# Designing a nanobody against a halobacterial ester cyclase

The binder covers a mixed surface on an ester cyclase from Halobacteria. An acidic loop offers glutamate side chains and exposed backbone, while a neighboring helix and loop supply hydrophobic side chains.

Target sequence: MATEFEVTNKEVTQRIWDLIEDNDLDGLDEVLAEDVALRLPGQPEIRGIDGYKEYIRTYREAFPDTEIEVHDMFSDDDVVVTHFTWRATHEGEIEGIEATGNVVESPGMTLNRFENGKAVEDFNYWDNLDFFQQLGVMEPPTD

Starting nanobody: EVQLVESGGGVVQPGGSLRLSCVASRIEYPLKVVAWYRQTPGNQRDWLATIGLSGFQFYADSVKGRFTVSRDNAKNTVYLQMNSLRPEDTALYYCRDFNYDYWGQGTLVTVSS

All structures and outcomes here are computed predictions, and none was measured. Residues are numbered sequentially along each chain, not by an antibody scheme. Each candidate is compared with its parent, the best design so far.

## Asn99 to Glu

The binder's Asn99, in CDR3, hydrogen bonds to the backbone of target Gly96 and Glu98. With Glu in its place, predicted binding is far weaker, and no reliable pose emerges. Glutamate cannot donate those hydrogen bonds, and the acidic loop probably repels its charge.

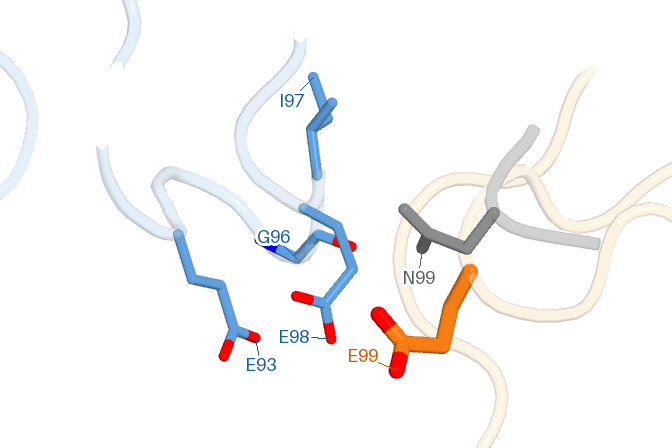
Asn99 to Glu, with the old side chain gray, the new one orange, and target Glu93, Gly96, Ile97 and Glu98 blue. Dashes in these pictures mark polar contacts in a single prediction; the text goes by what most predictions agree on, which may be fewer bonds.

## Arg96 to Gln

CDR3's Arg96 rests against target Pro141. Mutation to Gln leaves predicted affinity about the same, so the parent stays. Glutamine reaches the same proline, suggesting that this contact needs no positive charge.

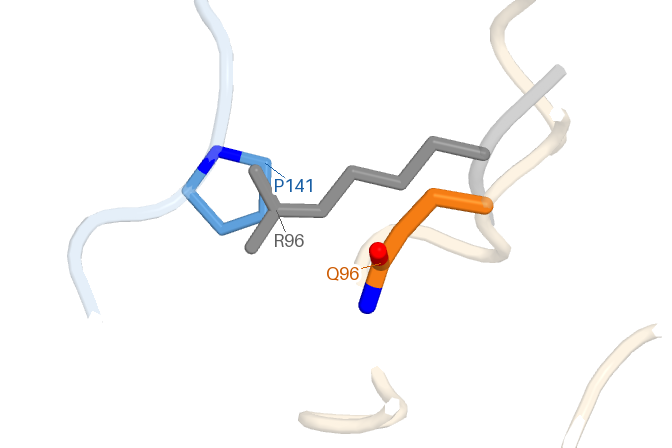
Arg96 to Gln beside target Pro141.

## Val33 to Ile and Phe58 to Trp

Val33 in CDR1 touches target Gly96, Ile97 and Val137, and Phe58 in CDR2 covers target Asn128, Leu129, Phe132 and Met138. Enlarging them to Ile and Trp is computed to be very unfavorable. The binder has no clear placement, perhaps because one or both side chains crowd the interface.

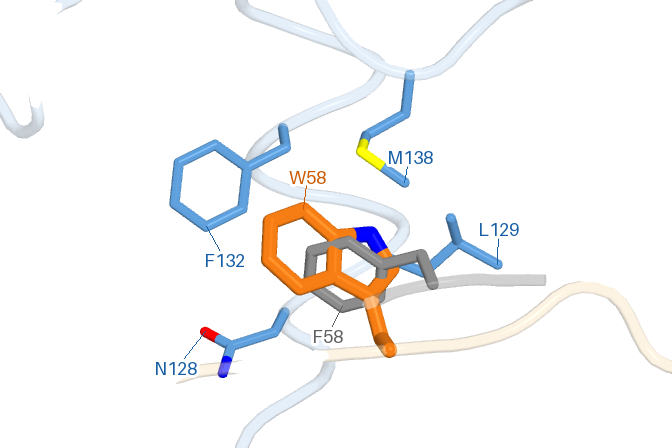
Phe58 to Trp among target Asn128, Leu129, Phe132 and Met138.

## Leu53 to Lys and Phe58 to Ile

In CDR2, Leu53, which has no consistent target contact, becomes Lys, while Phe58 on the hydrophobic patch becomes Ile. Computed binding goes down sharply, and the pose is uncertain. Losing the ring may loosen packing, but the pair does not separate the two effects.

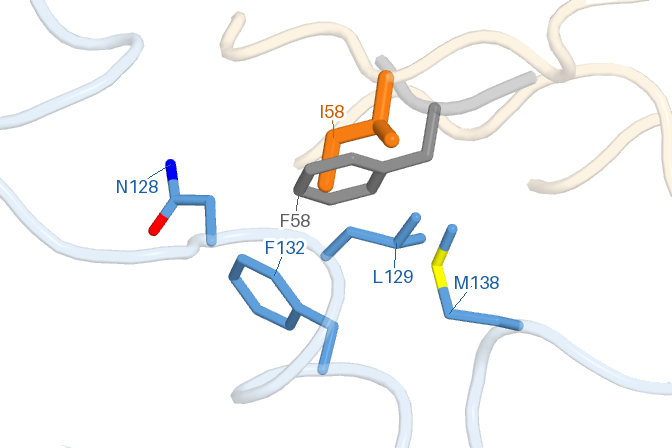
Phe58 to Ile near target Asn128, Leu129, Phe132 and Met138.

## Leu53 to Lys, Phe58 to Ile and Asn99 to Gln

This candidate combines the same CDR2 mutations with Gln at binder Asn99, the partner of the acidic loop's backbone. Predicted affinity is much lower than the parent's. No dependable complex forms, so lengthening the amide does not rescue the pair.

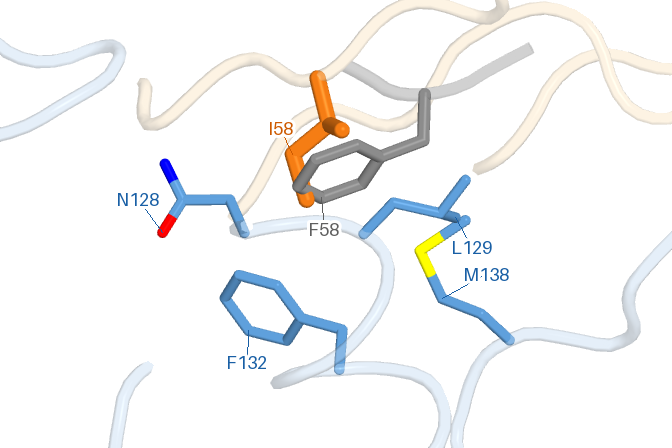
Phe58 to Ile facing target Asn128, Leu129, Phe132 and Met138.

## Phe58 to Ile

Here the only mutation is Ile for the binder's Phe58, which spans the target's helix and Met138. Predicted binding is weaker, though the drop is smaller than in the combinations. The pose remains unsettled; in this parent, the smaller side chain may leave the patch poorly covered.

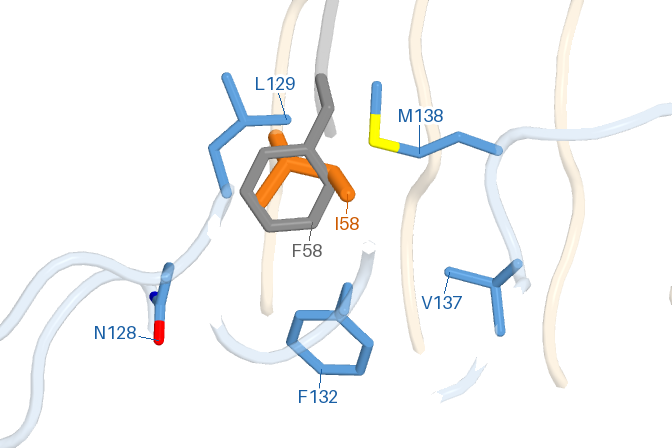
Phe58 to Ile with target Asn128, Leu129, Phe132, Val137 and Met138.

## Thr50 to Ile, Ser54 to Gly and Asn99 to Gln

In CDR2, Thr50 hydrogen bonds to the backbone of target Val137, and Ser54 to target Glu95. Changing them to Ile and Gly, with Gln for the loop-binding Asn99, is expected to hurt badly. The binder cannot be placed reliably, plausibly because two bonding hydroxyls vanish as the amide moves.

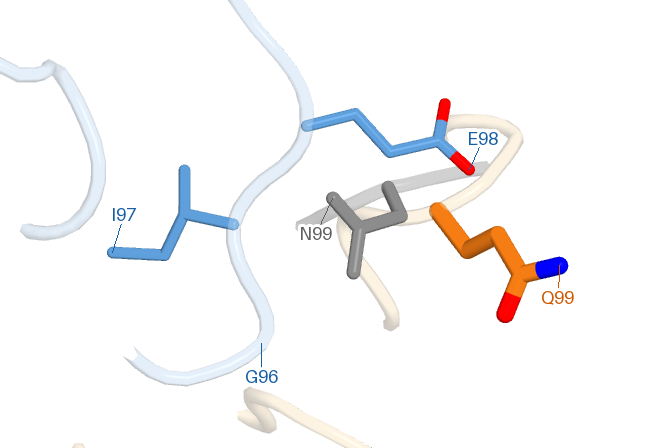
Asn99 to Gln, laid onto the parent's pose, near target Gly96, Ile97 and Glu98.

## Phe58 to Ile and Phe98 to Leu

CDR3's Phe98 lies against target Ile97, Thr100, Gly136 and Val137. It becomes Leu, while the binder's helix-facing Phe58 becomes Ile. Predicted binding is stronger, and this candidate becomes the parent.

The pose shifts. Ile58 keeps target Asn128, Leu129 and Phe132, while Leu98 meets target Val137 and Met138. The binder's Trp47 gains target Leu129, and its Leu53 forms a backbone-to-backbone hydrogen bond with target Glu95. Binder Val33 leaves target Gly96 and Val137, and binder Trp103 leaves target Pro141.

Since Ile58 alone is unfavorable, its effect depends on position 98. The two smaller side chains may let the binder settle differently, though Leu98 is not tested alone.

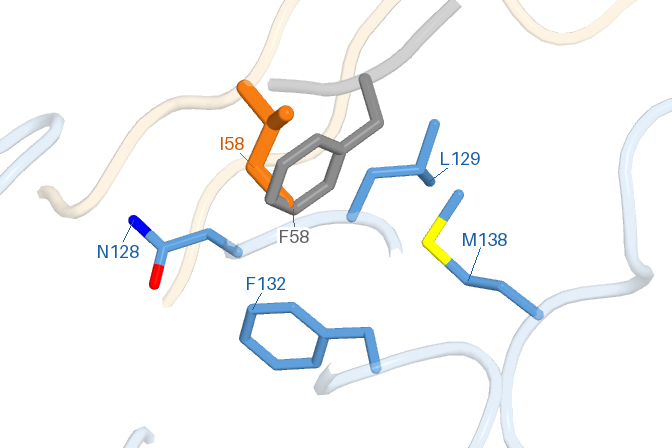
Phe58 to Ile against target Asn128, Leu129, Phe132 and Met138.

## Val33 to Lys and Asn99 to Trp

The binder's Val33 now touches target Ile97, and its Asn99 still bonds to the acidic loop's backbone. With Lys and Trp at these positions, computed binding goes far down, leaving no trustworthy pose. A charge in hydrophobic surroundings and a bulky ring replacing the amide are both plausible causes.

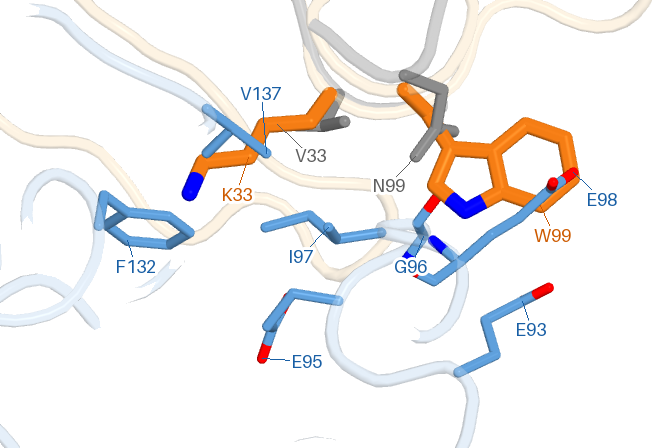
Val33 to Lys and Asn99 to Trp, overlaid on the parent's pose, with target Gly96, Ile97, Glu98, Phe132 and Val137.

## Leu53 to Lys

The binder's Leu53 now lies against target Glu95 and Gly96 and pairs with the backbone of Glu95. Lysine here is computed to be strongly unfavorable, and the binding geometry is unresolved. Despite the nearby acids, this parent may depend on leucine's packing; the contacts offer no firm explanation.

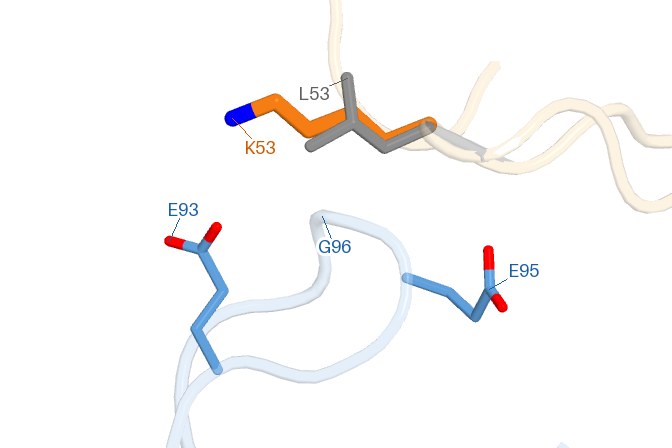
Leu53 to Lys, placed on the parent's pose, beside target Glu93, Glu95 and Gly96.

## Leu98 to Tyr

The binder's Leu98 sits against target Val137 and Met138. Predicted affinity is far lower with Tyr. No convincing pose results, and the shifted interface may lack room for a rigid ring with a polar tip.

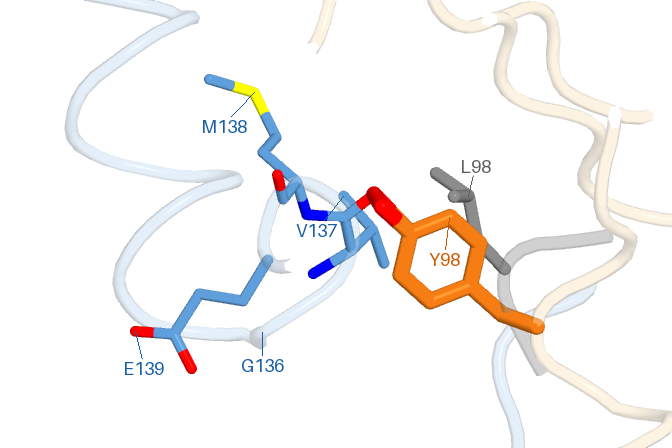
Leu98 to Tyr near target Gly136, Val137, Met138 and Glu139.

## Lys32 to Gly and Asn99 to Ser

CDR1's Lys32 forms a salt bridge with target Glu93 and touches target Gly96. Replacing it with Gly while shortening the backbone-binding Asn99 to Ser is expected to hurt greatly. The pose is uncertain, and either mutation could loosen the hold on the acidic loop.

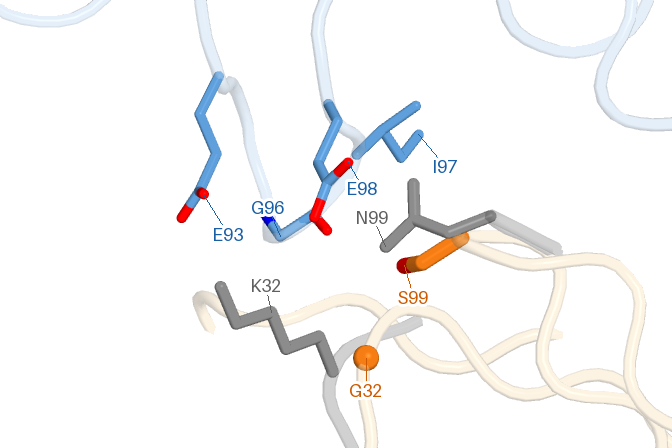
Lys32 to Gly and Asn99 to Ser, laid onto the parent's pose, with target Glu93, Gly96, Ile97 and Glu98.

## Lys32 to Pro, Ile58 to His and Arg96 to Tyr

The binder's Lys32 and Arg96 form salt bridges with target Glu93 and Glu139, and its Ile58 contacts the helix. With Pro32, His58 and Tyr96, predicted binding is much weaker and has no defined arrangement. Lost charge pairs, a constrained CDR1 or a polar ring on the hydrophobic patch could each contribute.

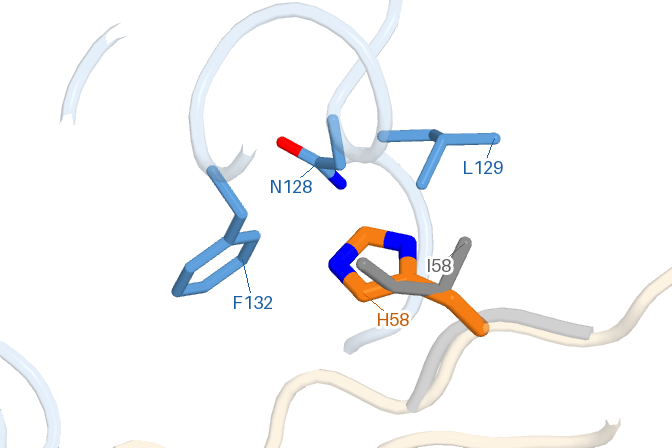
Ile58 to His, overlaid on the parent's pose, against target Asn128, Leu129 and Phe132.

## Leu98 to Lys

Lysine replaces the binder's Leu98 beside target Val137 and Met138. Computed binding goes down steeply, with no reliable placement. These nonpolar neighbors probably cannot compensate a charged group for losing its surrounding water.

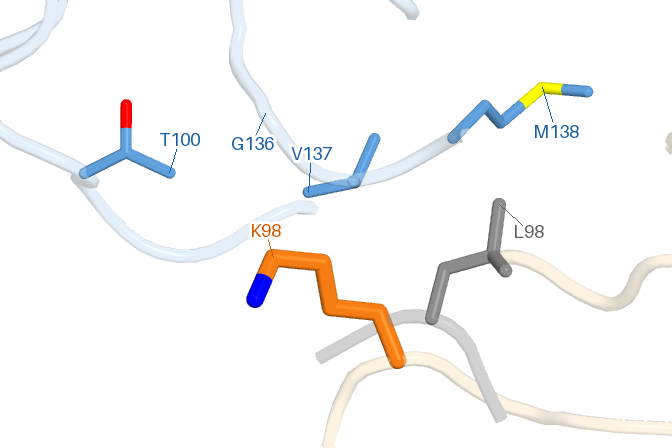
Leu98 to Lys among target Thr100, Gly136, Val137 and Met138.

## Pro30 to Ile, Leu53 to Lys and Phe56 to Ile

CDR1's Pro30 has no lasting target contact. In CDR2, Leu53 lies along the acidic loop, and Phe56 touches target Gln43, Glu95, Asn128 and Phe132. With Ile30, Lys53 and Ile56, predicted affinity is higher, and all three are carried forward.

Lys53 keeps the backbone pairing with target Glu95, adds another bond to it from its own backbone, and forms a salt bridge with target Glu93 as binder Lys32 loses that bridge. Ile56 touches target Glu95 and Asn128. Binder Tyr37 gains target Pro140 and the Met138 backbone, and binder Thr50 gains target Phe132. The binder's Arg96 and Leu98 lose target Glu139 and Met138, respectively.

Lys53 alone is very unfavorable in the same parent, so one or both isoleucines must matter. Perhaps the smaller residue at 56 lets CDR2 adjust around the lysine.

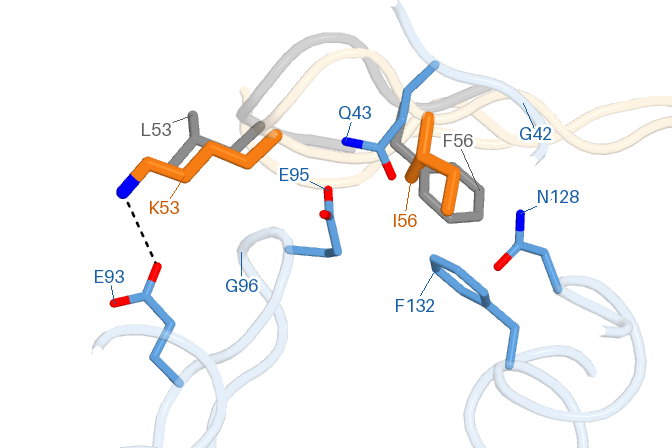
Phe56 to Ile and Leu53 to Lys with target Gln43, Glu93, Glu95, Asn128 and Phe132.

## Ser54 to Asp, Asn99 to Ser and Tyr100 to Phe

The binder's Ser54 hydrogen bonds to target Glu95, while CDR3's Asn99 and Tyr100 bond to target Glu98. Changing them to Asp, Ser and Phe is computed to be highly unfavorable, and no clear pose remains. Aspartate may repel Glu95, serine may fall short of the backbone, and phenylalanine lacks the bonding hydroxyl.

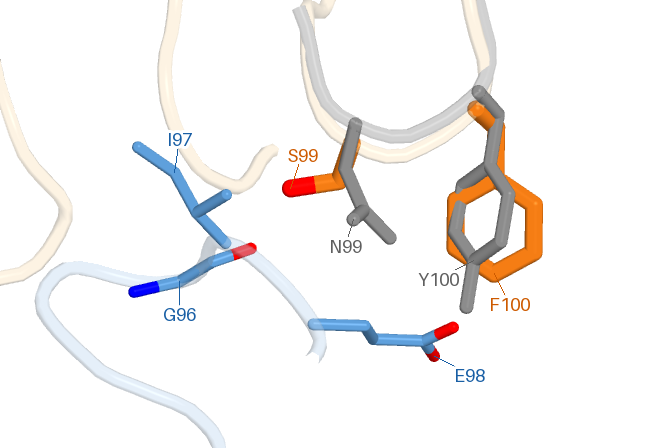
Asn99 to Ser and Tyr100 to Phe, placed on the parent's pose, near target Gly96, Ile97 and Glu98.

## Tyr100 to Glu

The binder's Tyr100 both leans on and hydrogen bonds to target Glu98. With Glu in its place, computed binding goes up, and the mutation is kept.

Glu100 makes no persistent target contact. Binder Val33 gains target Phe132 and binder Thr50 gains target Met138, while binder Tyr37 loses target Met138 and Pro140, and binder Arg96 loses a bond to the target's Val137 backbone. Better hydrophobic packing may contribute, but the local contacts do not explain the gain.

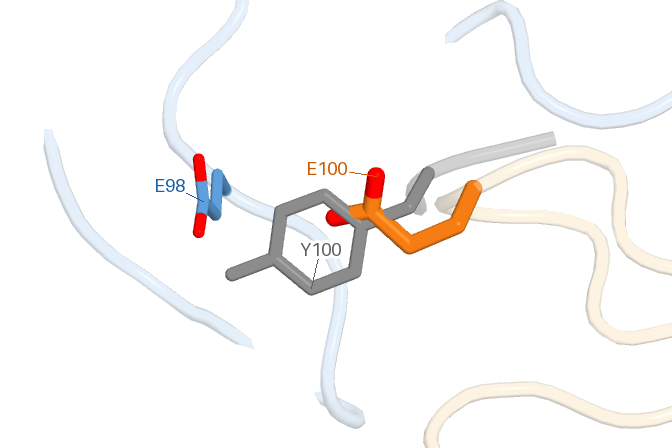
Tyr100 to Glu beside target Glu98.

## The resulting design

The best design carries Pro30 to Ile, Leu53 to Lys, Phe56 to Ile, Phe58 to Ile, Phe98 to Leu and Tyr100 to Glu. Its predicted binding is far stronger than the starting nanobody's, and its interface is modelled with confidence.

Final sequence: EVQLVESGGGVVQPGGSLRLSCVASRIEYILKVVAWYRQTPGNQRDWLATIGKSGIQIYADSVKGRFTVSRDNAKNTVYLQMNSLRPEDTALYYCRDLNEDYWGQGTLVTVSS

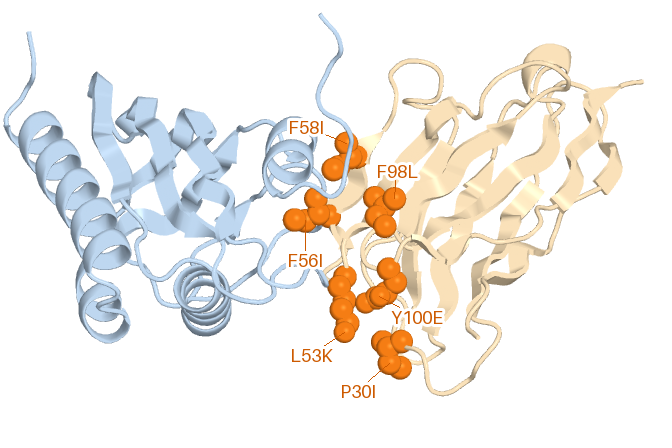
The final complex, with the target pale blue, the binder pale orange and the mutated side chains as orange spheres.

## What this target wants from a binder

On the hydrophobic patch, the predictions favor medium-sized aliphatic side chains: binder Ile56 and Ile58 against target Asn128 and Phe132, and binder Leu98 against target Val137 and Met138. The binder's Val33, Trp47 and Thr50 complete this packing.

Along the acidic loop, they favor well-placed hydrogen bonds, from binder Ser54 and the Lys53 backbone to target Glu95, and from binder Asn99 to the backbone of target Glu98. Salt bridges seem less important, as none persists in the final model.

The predictions argue against Tyr or Lys at binder position 98 and Glu at 99. Every other replacement of Asn99 also fares poorly, though always alongside other mutations. Finally, they favor judging mutations in context: Ile58 and Lys53 each lower predicted affinity alone, yet both belong to combinations that raise it.